Designing a minibinder against a Halieaceae peptidase propeptide and YPEB domain protein

The target is a peptidase propeptide and YPEB domain protein from Halieaceae: MKLILRSMLLLTLTTPISVLMAHDDHGVISEDAAVQIANKTVKQMTFKDMGFQVGQLDSGWKSVSIENIDVVDSKDGFYVVSVTNKSAQEMVYLKIGMKGNVIEARGTNDF

The starting binder is: SEEEDRELARLRRELRRLKRGGSAAAIDRFKDRLYRASGGLLTPREIDRLRRAMMAGDFLLVEIAFDYIEEQFAAARARQ

Computed backbone of the complex, before any changes:
């Protein structure tokens, strides 16, 4: 229990990485944060139609490993993050704003 | 609301119990409670899909739905 309490205390005493990035005045999420956001978003897209171009994803996408998620481009105002479903041999590309907002998801990288 | 937040917390504890072994009746009661607590974020079709997955022993989808609901409630509070 001491490690858990110590970890929780450290989290409450230190700013989250996202808050530190906000202090940097860029307001830009890290590439790792963009990957984490893409992972969560793709899994939510198997459950609910989020209104993106690609539509609701097949349930096989809920088990995609994070190691199959990559930032493939960094443009003015957004990242492009690819998510590969190896078993279906399919890809989805997410346009993620520098503040972490997911703008769009497509089956092709034409951002 | 605080009451919806407390019910979501209770439901997350119940979900952990169901994952260890829950009856069909317990799953049906859970899905009804979750639907009511979702603040309109789940459709009847979606809650039925969650029920069917849990009946088949697959709890990944309901975990995803829970995270979504909690995120939406947290986002709504941040706008106040």
């Amino acid at each position: 229990m001491k490690l858990i309490l110590r970890s929780m205390l450290l989290l409450t005493l230190t700013t989250p990485i996202s808050v530190l990035m906000a202090h940097d005045d860029h307001g830009v999420i890290s590439e790792d944060a963009a990957v984490q956001i893409a992972n969560k978003t793709v899994k939510q897209m198997t459950f609910k139609d989020m209104g993106f171009q690609v539509g609701q994803l097949d349930s096989g996408w809920k088990s995609v490993s994070i190691e199959n998620i990559d930032v493939v481009d960094s443009k003015d105002g957004f990242y492009v993050v690819s998510v590969t479903n190896k078993s279906a041999q399919e890809m989805v590309y997410l346009k993620i704003g520098m503040k972490g907002n997911v703008i769009e998801a497509r089956g092709t990288n034409d951002f | 609301s605080e009451e919806e937040d407390r019910e979501l917390a209770r439901l997350r504890r119940e979900l952990r119990r169901l994952k260890r072994g829950g009856s069909a009746a317990a799953i049906d009661r859970f899905k009804d409670r979750l639907y009511r607590a979702s603040g309109g974020l789940l459709t009847p079709r979606e809650i039925d899909r969650l029920r069917r997955a849990m009946m088949a022993g697959d709890f990944l989808l309901v975990e995803i739905a829970f995270d979504y609901i909690e995120e939406q409630f947290a986002a709504a509070r941040a706008r106040q």

All structures and outcomes here are inferred from computational predictions, not measured.

Changing binder Tyr68 to His is predicted to be highly unfavorable. The tyrosine lies against target Gln44 and Lys48, and the smaller, more polar ring may be a poor replacement, although the variant cannot be placed reliably enough to tell. The starting design remains the current lead.

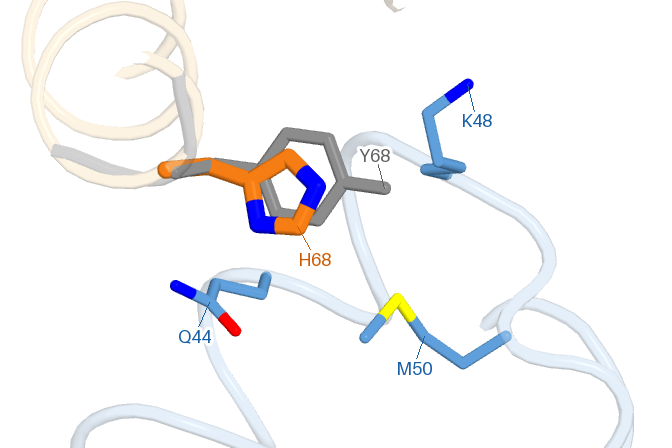
Tyr68 to His near target Gln44, Lys48 and Met50, with the old side chain gray, the new one orange and target residues blue. Throughout, dashed lines are the polar contacts of just the one model drawn; only those that persist from model to model count as bonds in the text.

Introducing Ala65 to Thr into the binder decreases its predicted affinity. Alanine sits against target Phe47, where a branched side chain may not fit, but the modelled complex is too uncertain to confirm this.

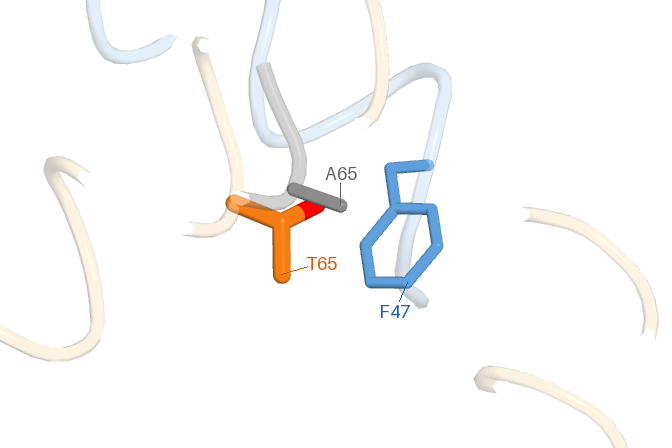
Ala65 to Thr beside target Phe47.

As a result of Arg49 to Leu, computed affinity increases greatly. The arginine, on the binder's third helix, hydrogen bonds to the backbone of target Thr46 and Phe47, whereas leucine packs against Phe47. The binder shifts, bringing its Ile64 and Tyr68 onto that phenylalanine and taking its Glu46 and Leu50 off. Nonpolar cover for the ring seems worth more than the hydrogen bonds. This variant becomes the current lead.

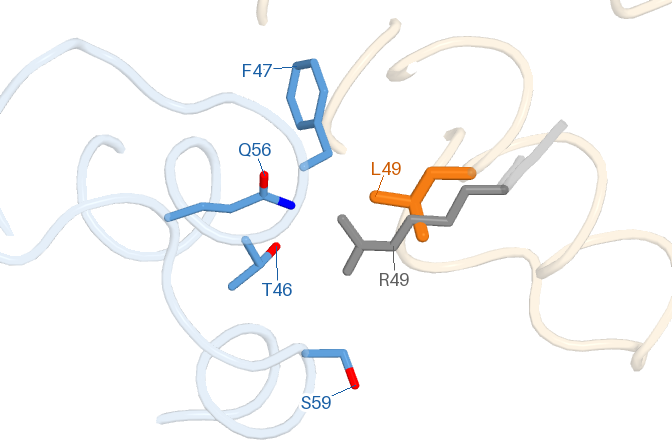
Arg49 to Leu with target Thr46, Phe47, Gln56 and Ser59.

Were the binder to take on Ala65 to Gly, the expected result would be weaker binding. Without the methyl group, contact with target Phe47 nearly vanishes, and glycine may also loosen the fourth helix. Since threonine fares poorly too, alanine appears to match the space available.

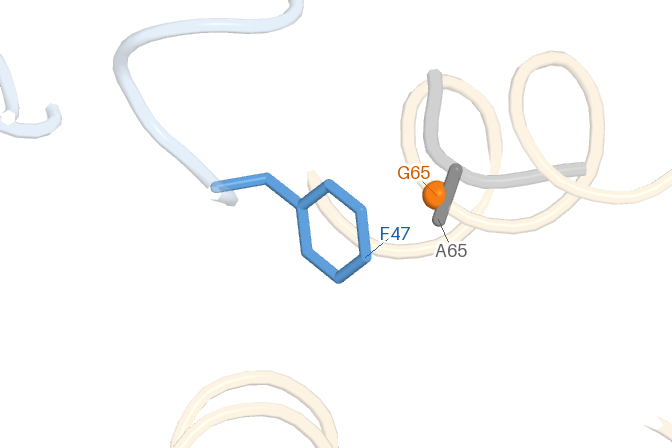
Ala65 to Gly beside target Phe47.

The predicted affinity of the Tyr68 to Phe variant comes out behind that of the current lead. The ring still meets target Phe47, Lys48 and Met50 but loses Gln44, suggesting that the hydroxyl helps it reach this polar neighbor.

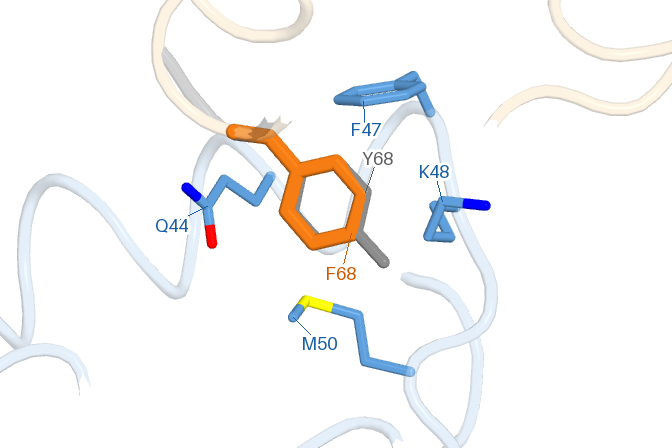
Tyr68 to Phe among target Gln44, Phe47, Lys48 and Met50.

Combining Leu61 to Ala, Ala65 to Ser and Tyr68 to Phe makes for a much worse predicted binder, with no dependable placement. All three original residues touch target Phe47, so thinner packing around it is a plausible cause, though the blame cannot be apportioned.

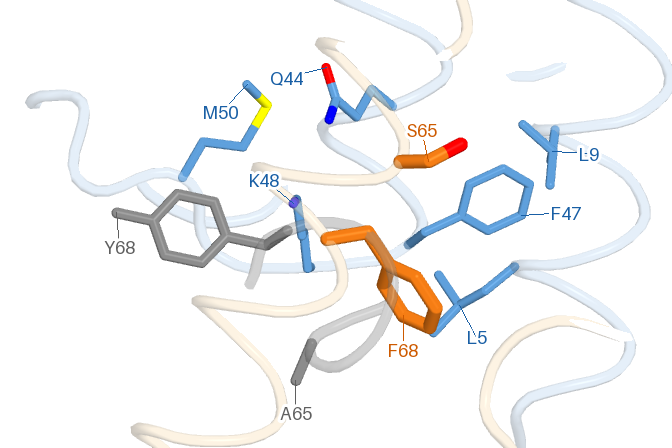
Tyr68 to Phe and Ala65 to Ser with target Leu5, Leu9, Gln44, Phe47, Lys48 and Met50.

Together, Asp58 to Glu, Leu61 to Met and Ala65 to Asp are computed to be very unfavorable, leaving the complex ill defined. Glutamate could in principle keep the salt bridge from position 58 to target Lys62. A charge at position 65, against target Phe47, is the likelier problem, but it is not tested alone.

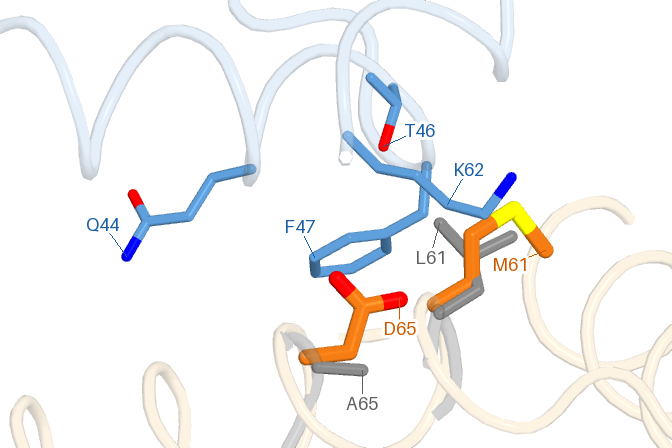
Leu61 to Met and Ala65 to Asp with target Gln44, Thr46, Phe47 and Lys62.

Introducing Leu49 to Tyr, Tyr68 to Pro and Glu71 to Met sharply decreases modelled affinity, and no clear binding arrangement emerges. Each could contribute: tyrosine adds bulk beside target Phe47, proline tends to break helices, and methionine cannot replace the glutamate's salt bridge to target Lys40.

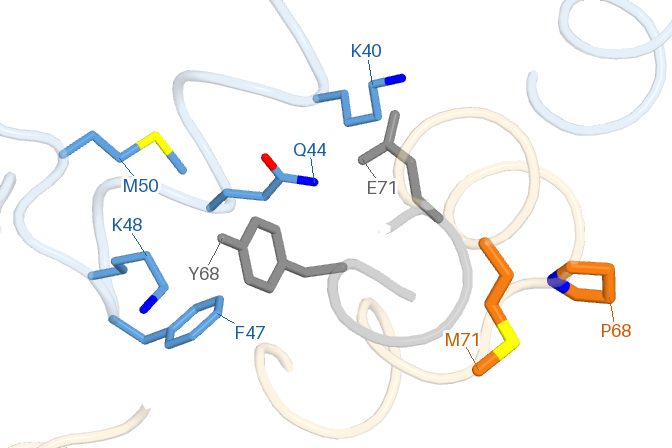
Tyr68 to Pro and Glu71 to Met with target Lys40, Gln44, Phe47, Lys48 and Met50.

As a result of Leu42 to Phe, Leu49 to Arg and Leu60 to Thr, predicted affinity falls steeply. The first two leucines touch target Phe47 and the third touches target Lys62, but the new contacts cannot be assigned. Restoring arginine undoes the earlier gain and probably explains part of the fall.

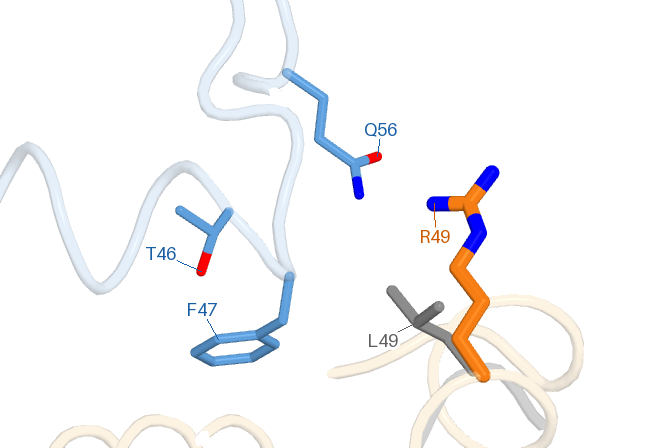
Leu49 to Arg with target Thr46, Phe47 and Gln56.

Were the binder to take on Glu70 to Asp, essentially no change in binding would be expected. Neither acid makes a lasting contact with the target, and the current lead keeps Glu70.

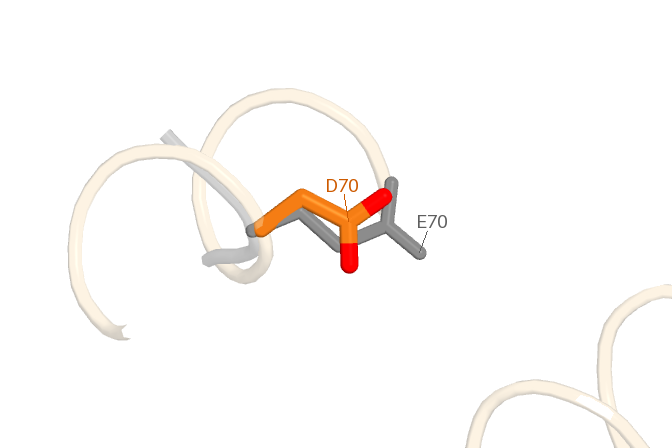
Glu70 to Asp, with no target residue near enough to draw.

The Glu71 to Gln variant trails the current lead in computed affinity. Glutamine keeps the hydrogen bond to target Gln44 but gives up the salt bridge and packing with target Lys40. As the binder moves, the amide instead touches target Ile17 and hydrogen bonds to its backbone. These contacts apparently do not repay the lost charge pair.

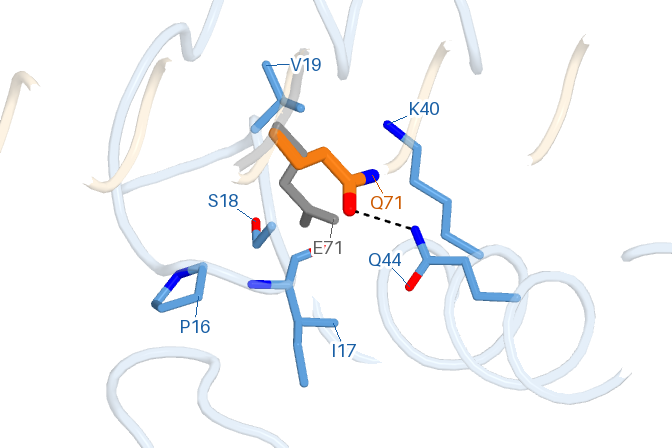
Glu71 to Gln with target Pro16, Ile17, Ser18, Val19, Lys40 and Gln44.

Against the target, Leu61 to Ile, Glu70 to Asp and Glu71 to Asp make for a better predicted binder. Isoleucine retains target Thr46 and Phe47 and adds Lys62, while binder Glu46 returns to Phe47. Asp71 keeps the salt bridge to target Lys40 without the packing there or the bond to target Gln44, suggesting that charge matters most at this position. Asp70 still has no steady partner and was neutral alone, but neither of the other substitutions can be credited separately. All three are carried forward in the current lead.

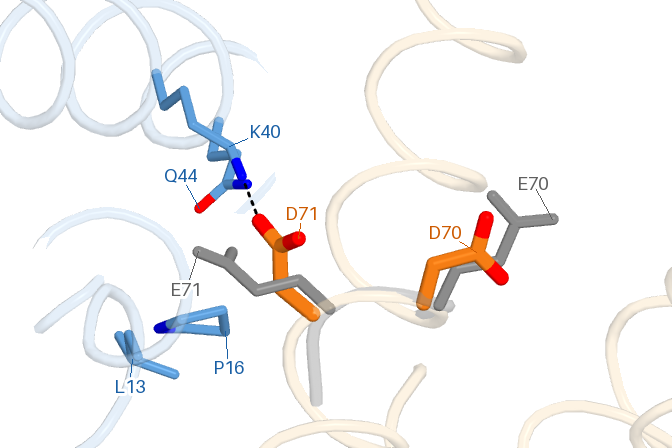
Glu71 to Asp and Glu70 to Asp with target Leu13, Pro16, Lys40 and Gln44.

The combination of Ile61 to His, Ile64 to Val and Ala74 to Tyr is predicted to be strongly unfavorable. Histidine hydrogen bonds to target Thr46, but positions 61 and 64 both lose target Lys62, and binder Tyr68 leaves target Phe47 as the complex rearranges. Ala74 only grazes target Pro16, and its replacement finds no stable contact. The lost packing probably outweighs the new bond.

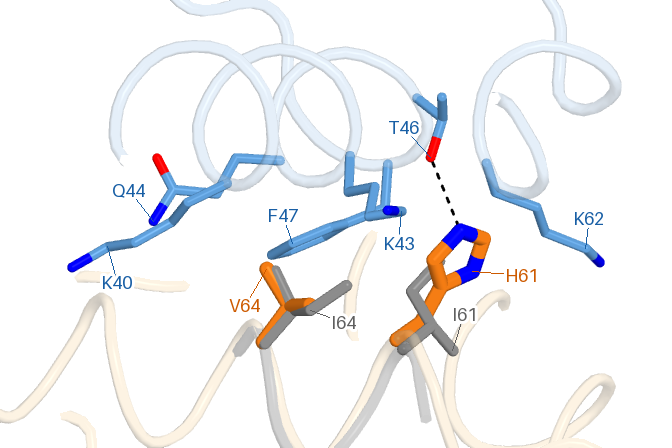
Ile64 to Val and Ile61 to His with target Lys40, Lys43, Gln44, Thr46, Phe47 and Lys62.

Introducing Glu46 to Asp, Asp58 to Trp and Ile64 to Trp greatly decreases predicted affinity and leaves the binder's position unresolved. The substitutions shorten the acid paired with target Lys48, remove the one paired with target Lys62, and put a large ring in a closely packed site. Any of these could be responsible.

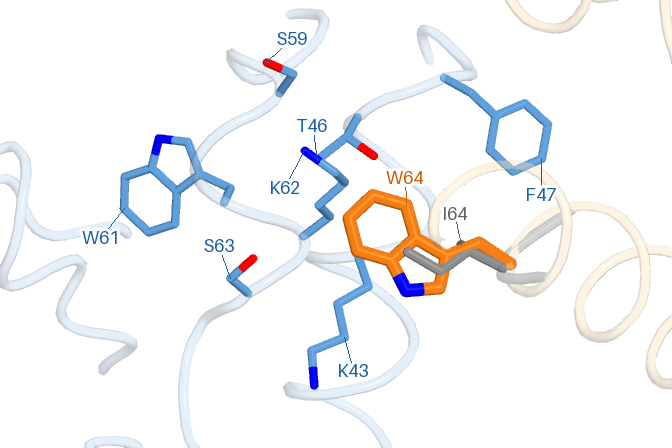
Ile64 to Trp with target Lys43, Thr46, Phe47, Ser59, Trp61, Lys62 and Ser63.

As a result of Ile61 to Tyr, modelled affinity drops sharply. Tyrosine keeps the isoleucine's partners and adds target Ser59, but the binder is displaced. Its Leu49 and Ile64 leave target Phe47 as its Leu50 arrives, and its Glu46 stops packing against target Lys48. The larger side chain seems to gain contact at its neighbors' expense.

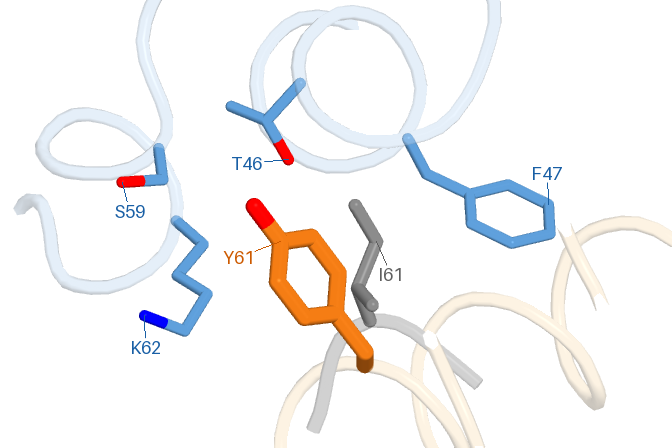
Ile61 to Tyr with target Thr46, Phe47, Ser59 and Lys62.

Were the binder to take on Ile64 to Ala, the predicted result would be a large loss of binding. Alanine still touches target Lys43, Gln44 and Phe47 but cannot reach Lys62, against which binder Asp58 now packs. Binder Glu46 also loses target Phe47. A methyl group probably fills too little of this site.

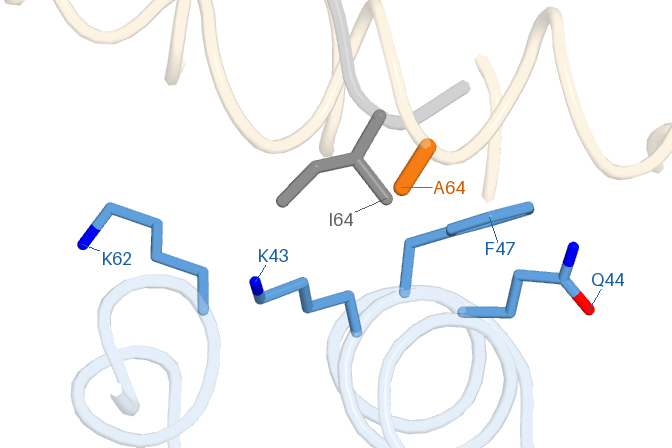
Ile64 to Ala with target Lys43, Gln44, Phe47 and Lys62.

The variant with Leu42 to Tyr, Ile61 to Asp and Arg79 to Lys comes out far behind the current lead in expected affinity, and yields no trustworthy complex. Binder Arg79 merely brushes target Thr12, so suspicion falls on the other two substitutions, which bring polar groups to positions bordering target Phe47.

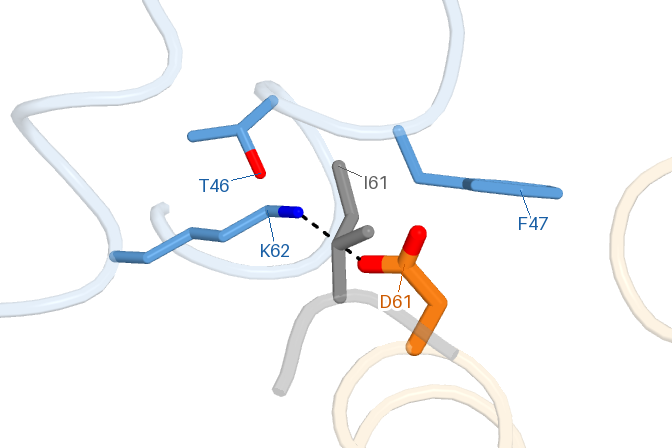
Ile61 to Asp with target Thr46, Phe47 and Lys62.

Together, Leu60 to Ile, Ile61 to Ser and Asp71 to Leu make for a much worse modelled binder. In the shifted complex, position 60 still touches target Lys62. Serine trades the isoleucine's packing for a hydrogen bond to that lysine, while Leu71 loses the salt bridge to target Lys40 and scarcely reaches target Gln44. Both losses plausibly contribute.

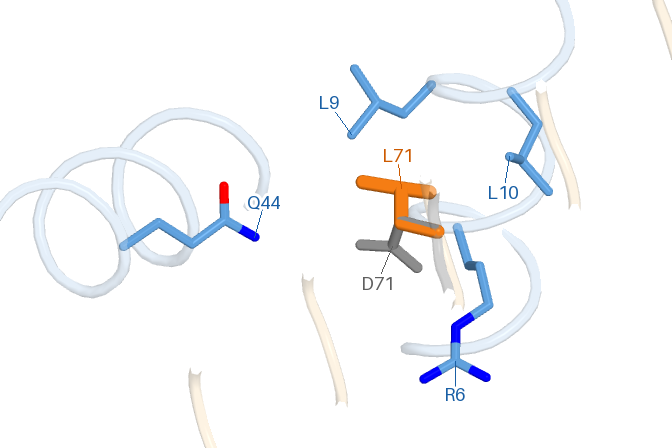
Asp71 to Leu with target Arg6, Leu9, Leu10 and Gln44.

The best design overall carries Arg49 to Leu, Leu61 to Ile, Glu70 to Asp and Glu71 to Asp. It is predicted to bind far better than the starting design, through a confidently modelled interface.

Its sequence is: SEEEDRELARLRRELRRLKRGGSAAAIDRFKDRLYRASGGLLTPREIDLLRRAMMAGDFLIVEIAFDYIDDQFAAARARQ

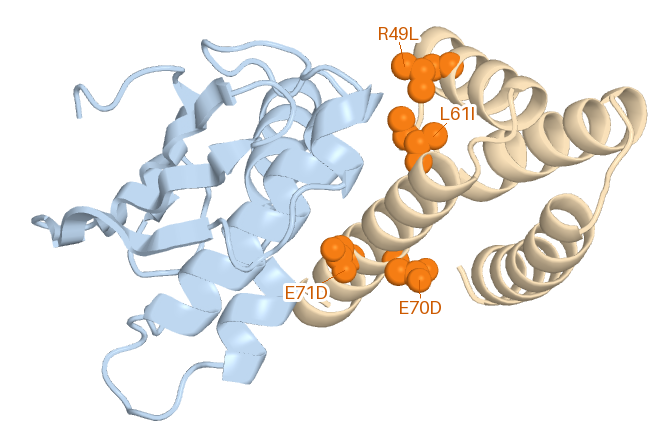
The final complex, with the target pale blue, the binder pale orange and the substituted side chains as orange spheres.

The predictions favor a binder that surrounds target Phe47 with closely fitted, largely nonpolar side chains: leucine at 49, isoleucine at 61 and 64, alanine at 65 and tyrosine at 68, which also reaches target Gln44 and Lys48. Binder Leu42 joins this cluster and Leu60 rests on target Lys62, though neither is varied alone.

Around this center, the predictions favor acids facing lysines, with binder Glu46, Asp58 and Asp71 paired to target Lys48, Lys62 and Lys40, respectively. The evidence is most direct at position 71. The predictions disfavor arginine at 49, tyrosine at 61, alanine at 64, glycine or threonine at 65, histidine or phenylalanine at 68, and loss of the charge at 71. Less certainly, they also argue against replacing the nonpolar packing at 61 with a polar or charged group.